The target was a (2Fe-2S)-binding protein from the Parcubacteria group, or possibly one domain of it.

Target sequence: MSKQLNIPIGDISIGKKKRFEISGKKITVYHLQDGWFALDDECTHKGASLVQGVIIDDHIIECPRHGARFDIKTGKVLALPATHPLKTYKVLVEGDEVVVMIEDDECCGGSGAQDGCCGGQCGCGKNGH

Starting minibinder sequence: PRRFRMILPIQGELFHVYFAMLEKPPYVYARQLYPNGKYFDSRIEKDDFYYFKSQALEFEELN

The two are predicted to dock like this:
Amino acid sequence: MSKQLNIPIGDISIGKKKRFEISGKKITVYHLQDGWFALDDECTHKGASLVQGVIIDDHIIECPRHGARFDIKTGKVLALPATHPLKTYKVLVEGDEVVVMIEDDECCGGSGAQDGCCGGQCGCGKNGH
Amino acid sequence: PRRFRMILPIQGELFHVYFAMLEKPPYVYARQLYPNGKYFDSRIEKDDFYYFKSQALEFEELN
């Protein structure tokens, strides 16, 4: 079950970024010359907030604390001290909105909150893994 | 400053990384080299340096 973040397309100018929080996740959305991208906000090195960093060459985000760098379009690490990529999120532009797709934990479904999962990997355990 | 070279596995690739270790302030500067001659410089802490040394496939102090 997916959730999504809807952002008016004018909220973030080209070359800028903005952090959002949804479902316990901190996500930074980037408006680059050739499109929109969304990545986890926390640097994989020690959790510094990447929205406070610098966009370099329209495709690199540099962490403000220790200068770890990531490719904004892919989440891959480009420079130490980070060694693990950022999670990326699918982004669509629909009319005057930018839509960031955010996956929740997988669930077998459930009525109300989370009960009754049940089929598939569901073998009736609502107690996931 | 003391200088070092490591070969480090990062995201499934091997990188030559050169380090310069300062005493005051106790920072370590790292240059991560790419095959096309490009590089990225970063400043890391000494605890990062020793962690990377423990993960390195090769480690050499340079003169």

All structures and changes in binding described here were predicted by computation, and none was observed experimentally.

## Round 1

In the presence of the binder substitutions Q11N and F40Y, predicted binding appeared greatly enhanced. The shorter loop residue N11 kept the glutamine's contacts with target K76 and V77, including a hydrogen bond to the V77 backbone, and added a backbone-to-backbone hydrogen bond with target T83. On strand 4, Y40 still lay against target L78 and A79 but no longer reached I60 or R69.

Elsewhere, binder I10 met target V77 and binder F19 and I44 met target L80, while binder E45 lost its salt bridge to target K46. The added hydrogen bond and nonpolar contact may have outweighed the losses. Both substitutions entered the working design.

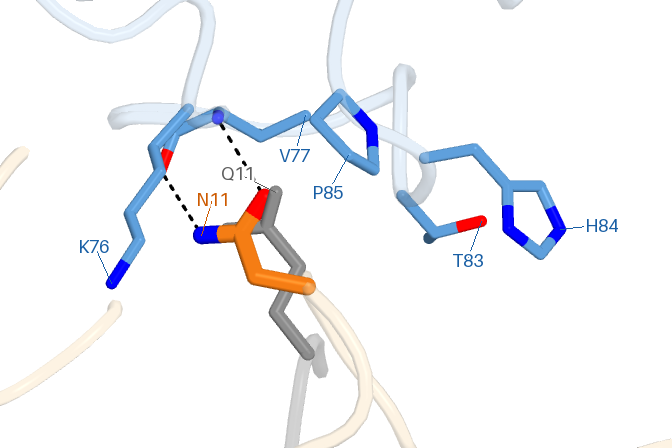
Q11N is shown with the old side chain in gray, the new one in orange, and target K76, V77, T83, H84 and P85 in blue. Here and below, any dashes link polar atoms that lie close in one sampled model; the discussion ignores those that don't recur across predictions.

## Round 2

The modeled complex suggested that Y34S and D41E, versus the working design, loosened binding. On strand 3, S34 still hydrogen-bonded to the backbone of target L78 and also touched that residue. On strand 4, E41 made no lasting contact, whereas D41 had formed a backbone hydrogen bond with target R69. Losing this bond, or the bulk of the tyrosine, may have cost more than a new contact between binder Y40 and target I60 returned. Neither substitution was kept.

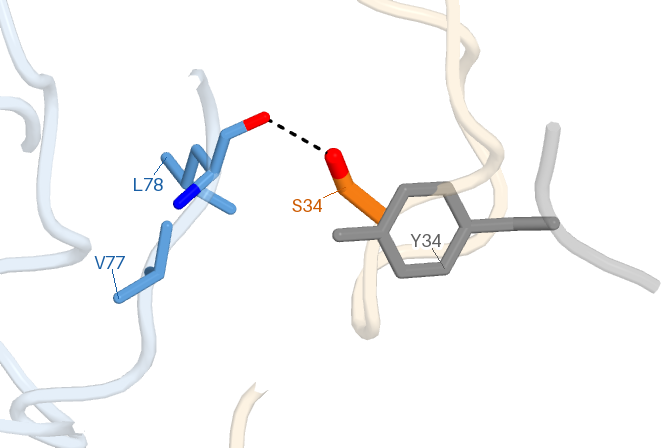
Y34S is shown near target V77 and L78, with the old binder laid onto the new pose.

## Round 3

If L22Y and Y40R were made, binding was likely to be poorer. Binder loop position 22 stayed clear of the target with either residue. R40 gave up the tyrosine's contact with target L78, kept A79, and formed a salt bridge with E62 and a hydrogen bond to the G67 backbone. It also lay against target R69, bringing positive charges together.

Binder L8 and F15 gained contacts with target L80 and V77, respectively, and the E45 salt bridge returned. However, binder I10 and F19 left L80, and N11 lost its bond to T83. These mixed changes did not single out a cause, and the pair was discarded.

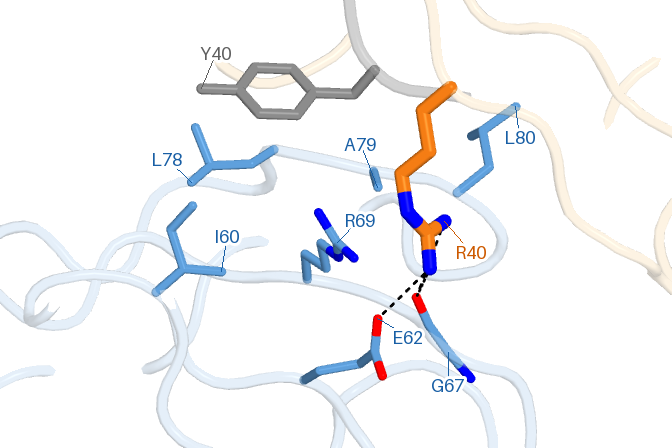
Y40R is shown among target I60, E62, G67, R69, L78, A79 and L80.

## Round 4

With Y29P, Y40R, S42M and D47E, the modeled complex seemed more tightly bound. R40 made the same contacts as in round 3, and the same gains and losses recurred elsewhere. On strand 4, M42 exchanged the serine's hydrogen bond to the backbone of target L80 for nonpolar contact with that leucine. On the helix, the longer E47 kept the salt bridge to target K46. Position 29, on strand 3, was away from the target before and after.

Since Y40R had accompanied both a predicted loss and a predicted gain, the difference probably lay in its companions. Methionine against an exposed leucine was a plausible contributor, although it was not tested alone. All four substitutions were carried into the working design.

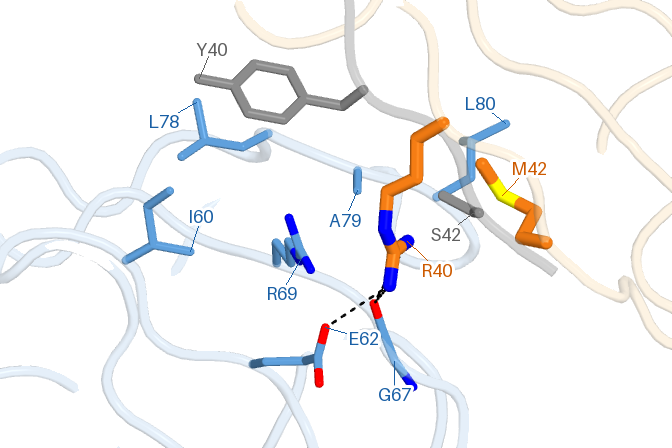
Y40R and S42M are shown with target I60, E62, G67, R69, L78, A79 and L80.

## Round 5

For the mutant carrying L22D, Y27F, A30Q and L33P, predicted binding was greatly diminished. No reliable binding arrangement emerged, and since none of these binder positions had held the target, the contacts offered no explanation. Three lay on strand 3, where P33 would remove a backbone hydrogen-bond donor between the interface residues Q32 and Y34, perhaps disturbing the sheet. The working design was unchanged.

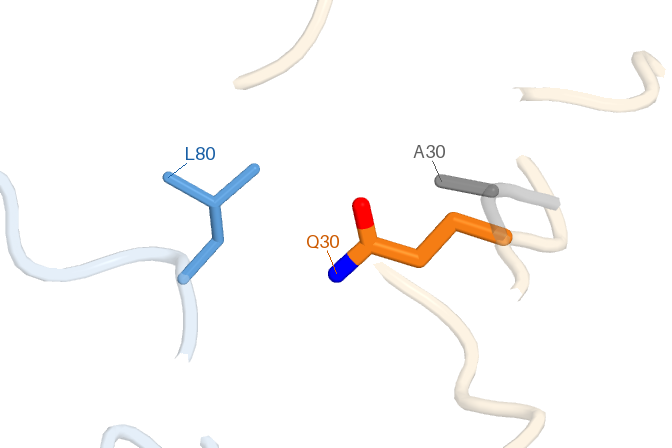
A30Q is shown with target L80.

## Round 6

In terms of predicted binding, M42L and E47Q made the binder far inferior to the working design. L42 rested against target L80 as the methionine had, but the neutral Q47 only grazed target K46, where E47 had formed a salt bridge. The lost charge pairing was the most visible explanation, though branched leucine may also have fitted less well than flexible methionine. Both were dropped.

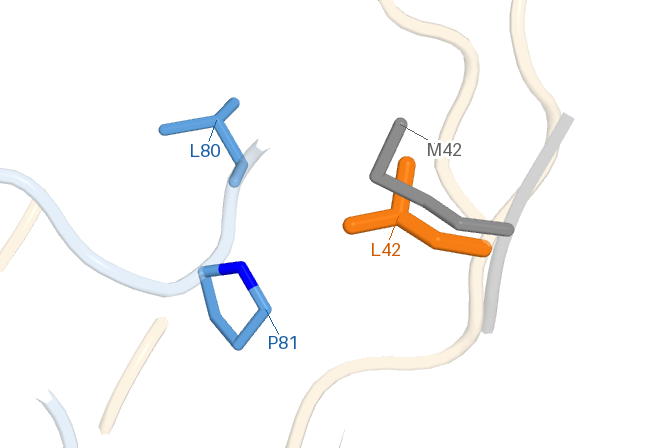
M42L is shown beside target L80 and P81.

## Round 7

In the presence of F15Y and Y34L, predicted binding appeared sharply diminished. The variant could not be placed on the target with confidence. F15, on strand 2, had lain against target V77, a nonpolar partner perhaps unsuited to an added hydroxyl. Leucine at 34 lacked the hydroxyl with which tyrosine and serine could bond to the target L78 backbone. Neither substitution was retained.

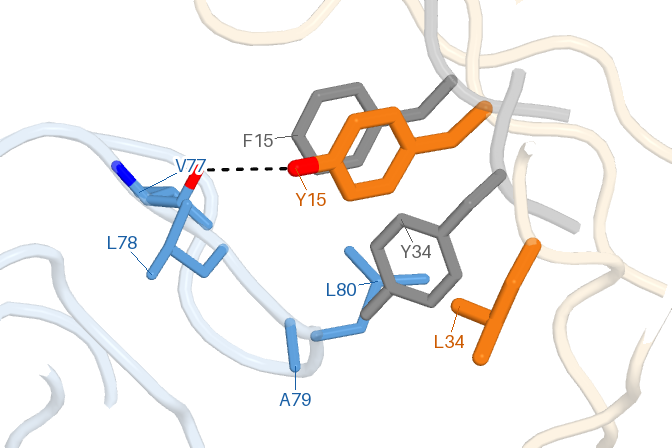
F15Y and Y34L are shown with target V77, L78, A79 and L80.

## Round 8

The modeling suggested that I10M and I44R, versus the working design, greatly loosened binding. The variant's position was uncertain, so only the old contacts were informative. On strand 1, I10 had sat against target V77 and T83, while I44 on strand 4 had brushed L80 and P81. Methionine gave up a compact, strand-favoring shape, and arginine brought charge toward a nonpolar patch; either could have hurt. The pair was set aside.

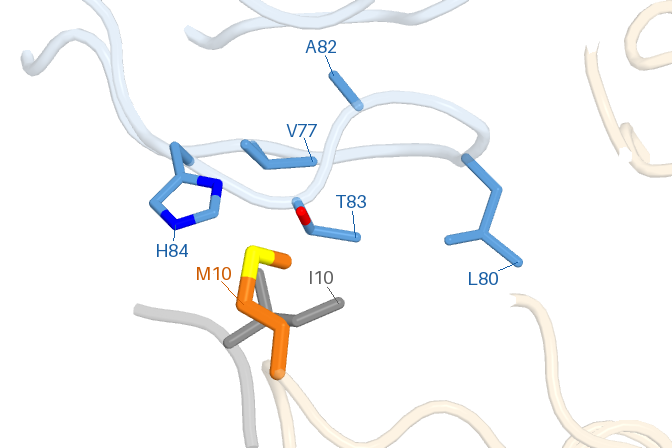
I10M is shown with target V77, L80, A82, T83 and H84.

## Round 9

If N11D, F15I, V17M and R40N were made, binding was likely to be much poorer. No dependable complex was obtained. Binder N11 and F15 had both contacted target V77, and V17 on strand 2 had contacted L80, so the substitutions altered charge and shape along that segment. N40, short and neutral, could not replace the salt bridge to target E62. Their separate effects were unresolved, and none was kept.

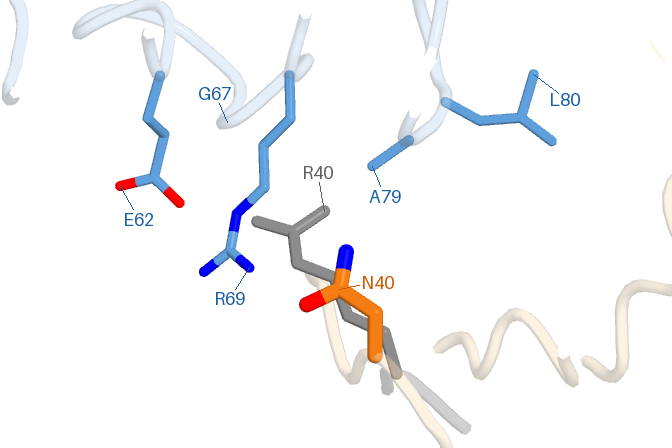
R40N is shown with target E62, G67, R69, A79 and L80.

## Round 10

With N11A, E13S, Y34E and F52H, the complex was predicted to be far more loosely bound. Its geometry was unreliable. Alanine removed the amide at 11, serine removed a charge that had skirted target K76, and glutamate placed a charge where Y34 had bonded to the target L78 backbone. On the helix, F52 had covered target L80, P81 and T83, a largely nonpolar surface that probably suited histidine less. All four were discarded.

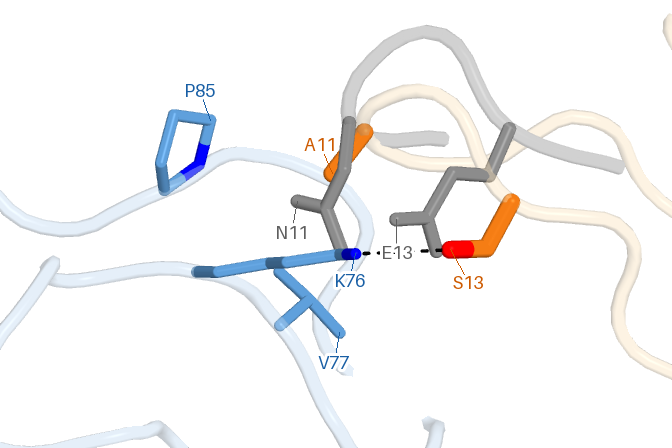
N11A and E13S are shown near target K76, V77 and P85.

## Round 11

For the mutant carrying I10R, N11D, E13D and E47Y, computed binding was greatly diminished. The binder had no well-defined placement. R10 introduced charge where isoleucine had met target V77 and T83, and Y47 removed the charge that had paired with target K46. Any attraction of D11 or D13 to target K76 apparently did not compensate. The working design stood.

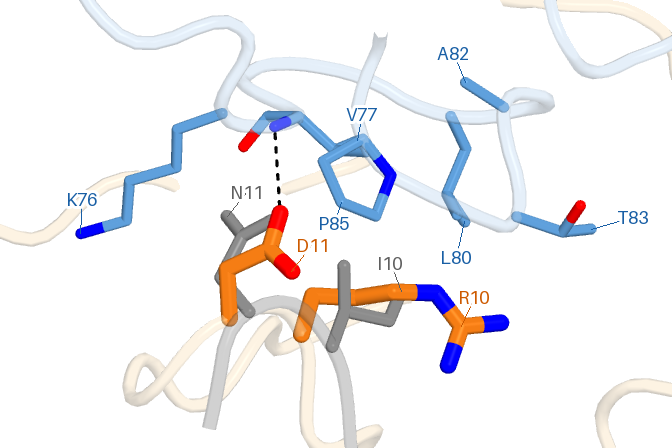
N11D and I10R are shown with target K76, V77, L80, A82, T83 and P85.

## Round 12

In terms of predicted binding, V17F and F52W left the binder far inferior to the working design. The modeling gave no trustworthy arrangement. Binder V17 and F52 had both touched target L80, and both substitutions added bulk while remaining hydrophobic. Crowding around that leucine was a reasonable inference, and the smaller residues were retained.

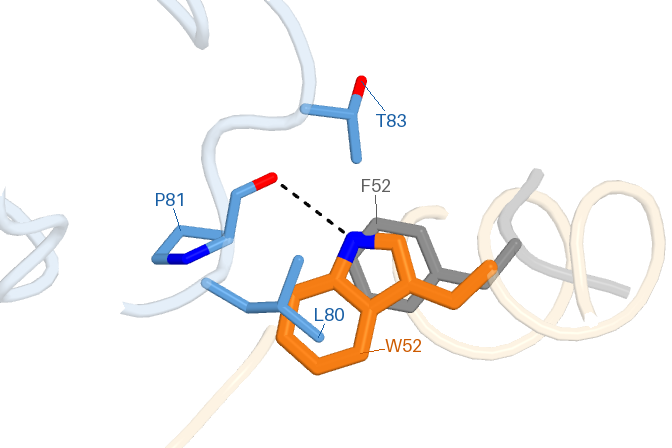
F52W is shown with target L80, P81 and T83.

## Round 13

In the presence of Q32R, Y34V, Y51F and F52L, predicted binding appeared much diminished. How this variant would sit on the target was unclear. Binder Q32 had hydrogen-bonded to the backbone of target L78 and L80, and Y34 to that of L78. Arginine cannot accept a hydrogen bond as glutamine can, and valine has no polar side-chain group, so this network may have failed. L52 also offered less surface to target L80, P81 and T83, whereas Y51 had only skimmed T83 and H84. None was adopted.

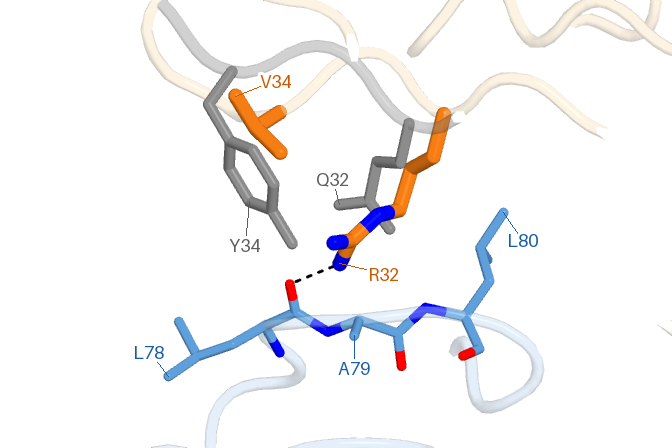
Q32R and Y34V are shown with target L78, A79 and L80.

## Round 14

The modeled complex suggested that E13K and R40K, versus the working design, loosened binding considerably. K40 reproduced the arginine's contacts, including those with target E62 and G67, and binder F15 gained contact with target L78 and L80. On strand 2, K13 lost the glutamate's faint contact with target K76. The contacts did little to explain so large a drop, though the reversed charge near K76 may have been repulsive. Both substitutions were dropped.

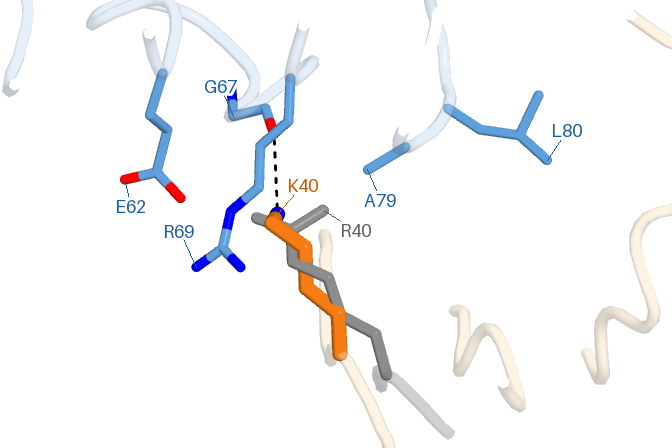
R40K is shown with target E62, G67, R69, A79 and L80.

## Round 15

If L14P and F15Y were made, binding was likely to be far poorer. Position 14 stayed off the target, but Y15 lost the phenylalanine's contact with target V77, and binder F52 lost T83. Binder I10 regained target L80 and N11 regained its T83 backbone bond, apparently to little benefit. Proline may have distorted strand 2, although F15Y had also accompanied the predicted loss in round 7. Neither was kept.

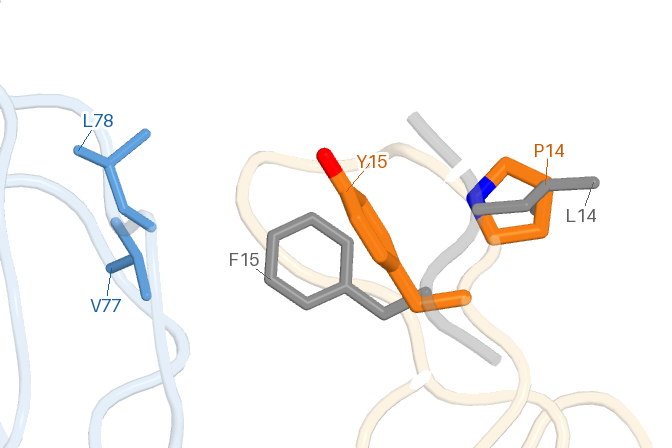
F15Y and L14P are shown near target V77 and L78.

## Round 16

With F15L, P26D, Q32E and E47D, the predicted complex seemed much more loosely bound. No convincing placement was found. E32 lacked the amide donor with which glutamine could bond to the target backbone at L78 and L80, and L15 offered target V77 a smaller side chain. Binder loop position 26 had been off the interface, and D47 had paired with target K46 in earlier designs, making these two less obvious causes. The working design was unchanged.

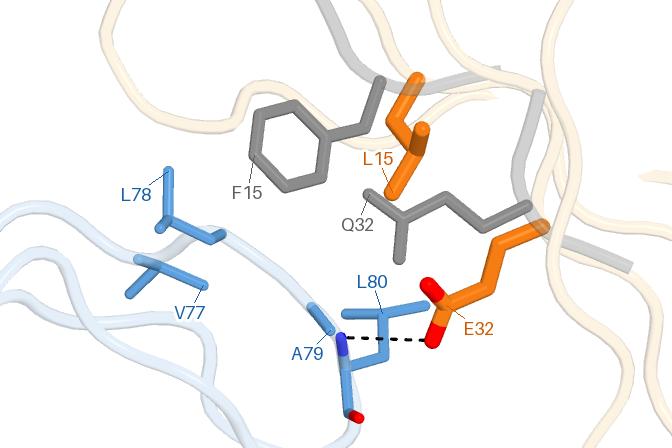
Q32E and F15L are shown with target V77, L78, A79 and L80.

## Round 17

For the mutant carrying I10Y and Q32A, predicted binding was strongly diminished. The arrangement of the complex remained uncertain. Tyrosine may have been too large for the site I10 had occupied against target V77 and T83, while alanine could not make the side-chain hydrogen bonds available to Q32 at target L78 and L80. Both were discarded.

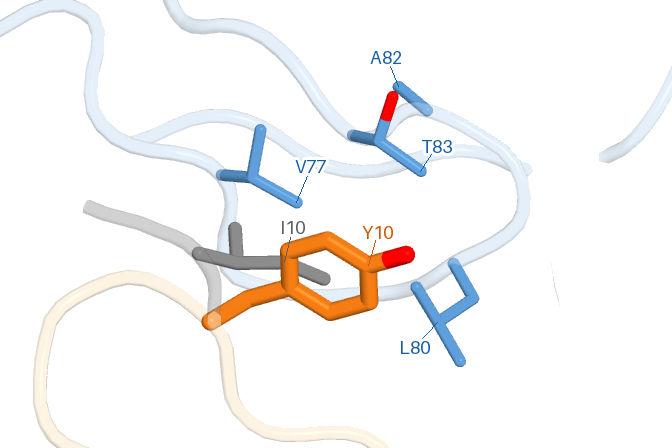
I10Y is shown with target V77, L80, A82 and T83.

## Round 18

In terms of predicted binding, N11Q, F15W, R40H and M42S made the binder inferior to the working design. Q11 kept the contacts with target K76 and V77 and reached P85, while W15 spread from V77 across L78, A79 and L80. H40 kept the G67 backbone bond and hydrogen-bonded to target R69, but lost the E62 salt bridge. S42 traded nonpolar contact with target L80 for a bond to its backbone and contact with G67.

Binder F19 regained L80 and binder R43 formed a backbone bond with target H66, while binder I10 left V77. The broader contact apparently did not repay the lost salt bridge and nonpolar fit, and none of the substitutions was retained.

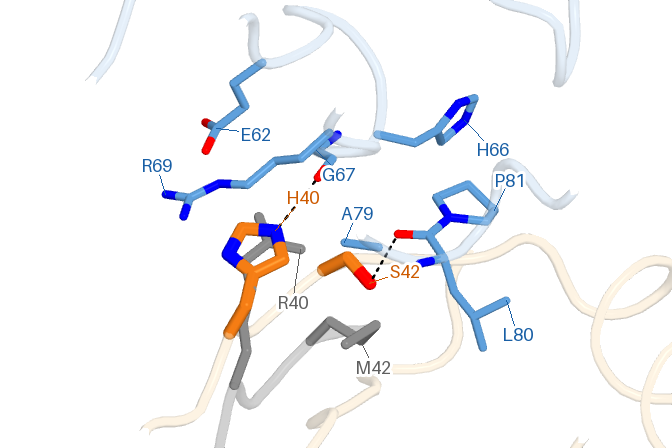
R40H and M42S are shown with target E62, H66, G67, R69, A79, L80 and P81.

## Round 19

In the presence of L8N and E45A, predicted binding appeared greatly diminished. No credible complex resulted. N8 put a polar amide on strand 1 where leucine had met target L80, and A45 removed the strand 4 carboxylate that had paired with target K46 and hydrogen-bonded to H66. Either loss could have been responsible, and both substitutions were dropped.

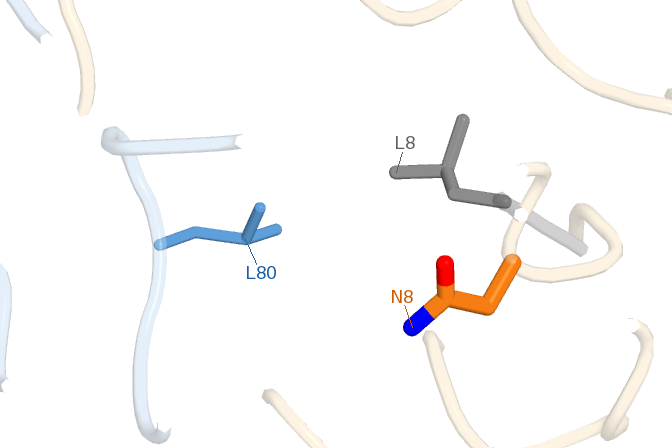
L8N is shown near target L80, with the variant laid onto the earlier design's pose.

## What the predictions favored

The best design overall came from round 4 and differed from the start by Q11N, Y29P, F40R, S42M and D47E. Its interface was modeled with confidence, and it was predicted to bind far better than the starting binder.

Final sequence: PRRFRMILPINGELFHVYFAMLEKPPYVPARQLYPNGKYRDMRIEKEDFYYFKSQALEFEELN

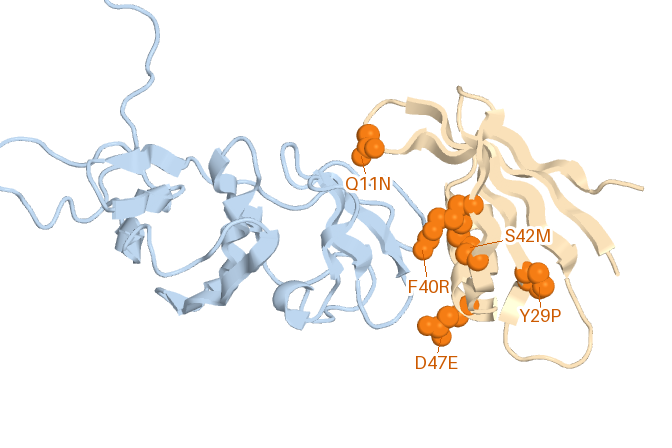
The whole final complex is shown with the target in pale blue, the binder in pale orange, and the side chains that differ from the start as orange spheres.

Because substitutions always came in groups, each preference remained an inference. The predictions favored a close nonpolar fit around the target loop from V77 to T83, with binder L8, V17, M42 and F52 around L80, and I10 and F15 against V77. They also favored neutral polar groups facing that loop's backbone: N11 at V77, Q32 at L78 and L80, and Y34 at L78.

Beside this patch, the predictions favored acidic binder residues at 45 and 47 for target K46, with E45 also bonding to H66 and D48 to H45. Binder position 40 accommodated either tyrosine against target L78 and A79 or arginine reaching E62 and G67, despite the nearby R69.

The changes to avoid, on these predictions, were added charge or crowding in the nonpolar patch, loss of hydrogen bonding at 32 and 34, removal of the acids facing target K46, a positive charge near target K76, and proline at strand positions 14 and 33.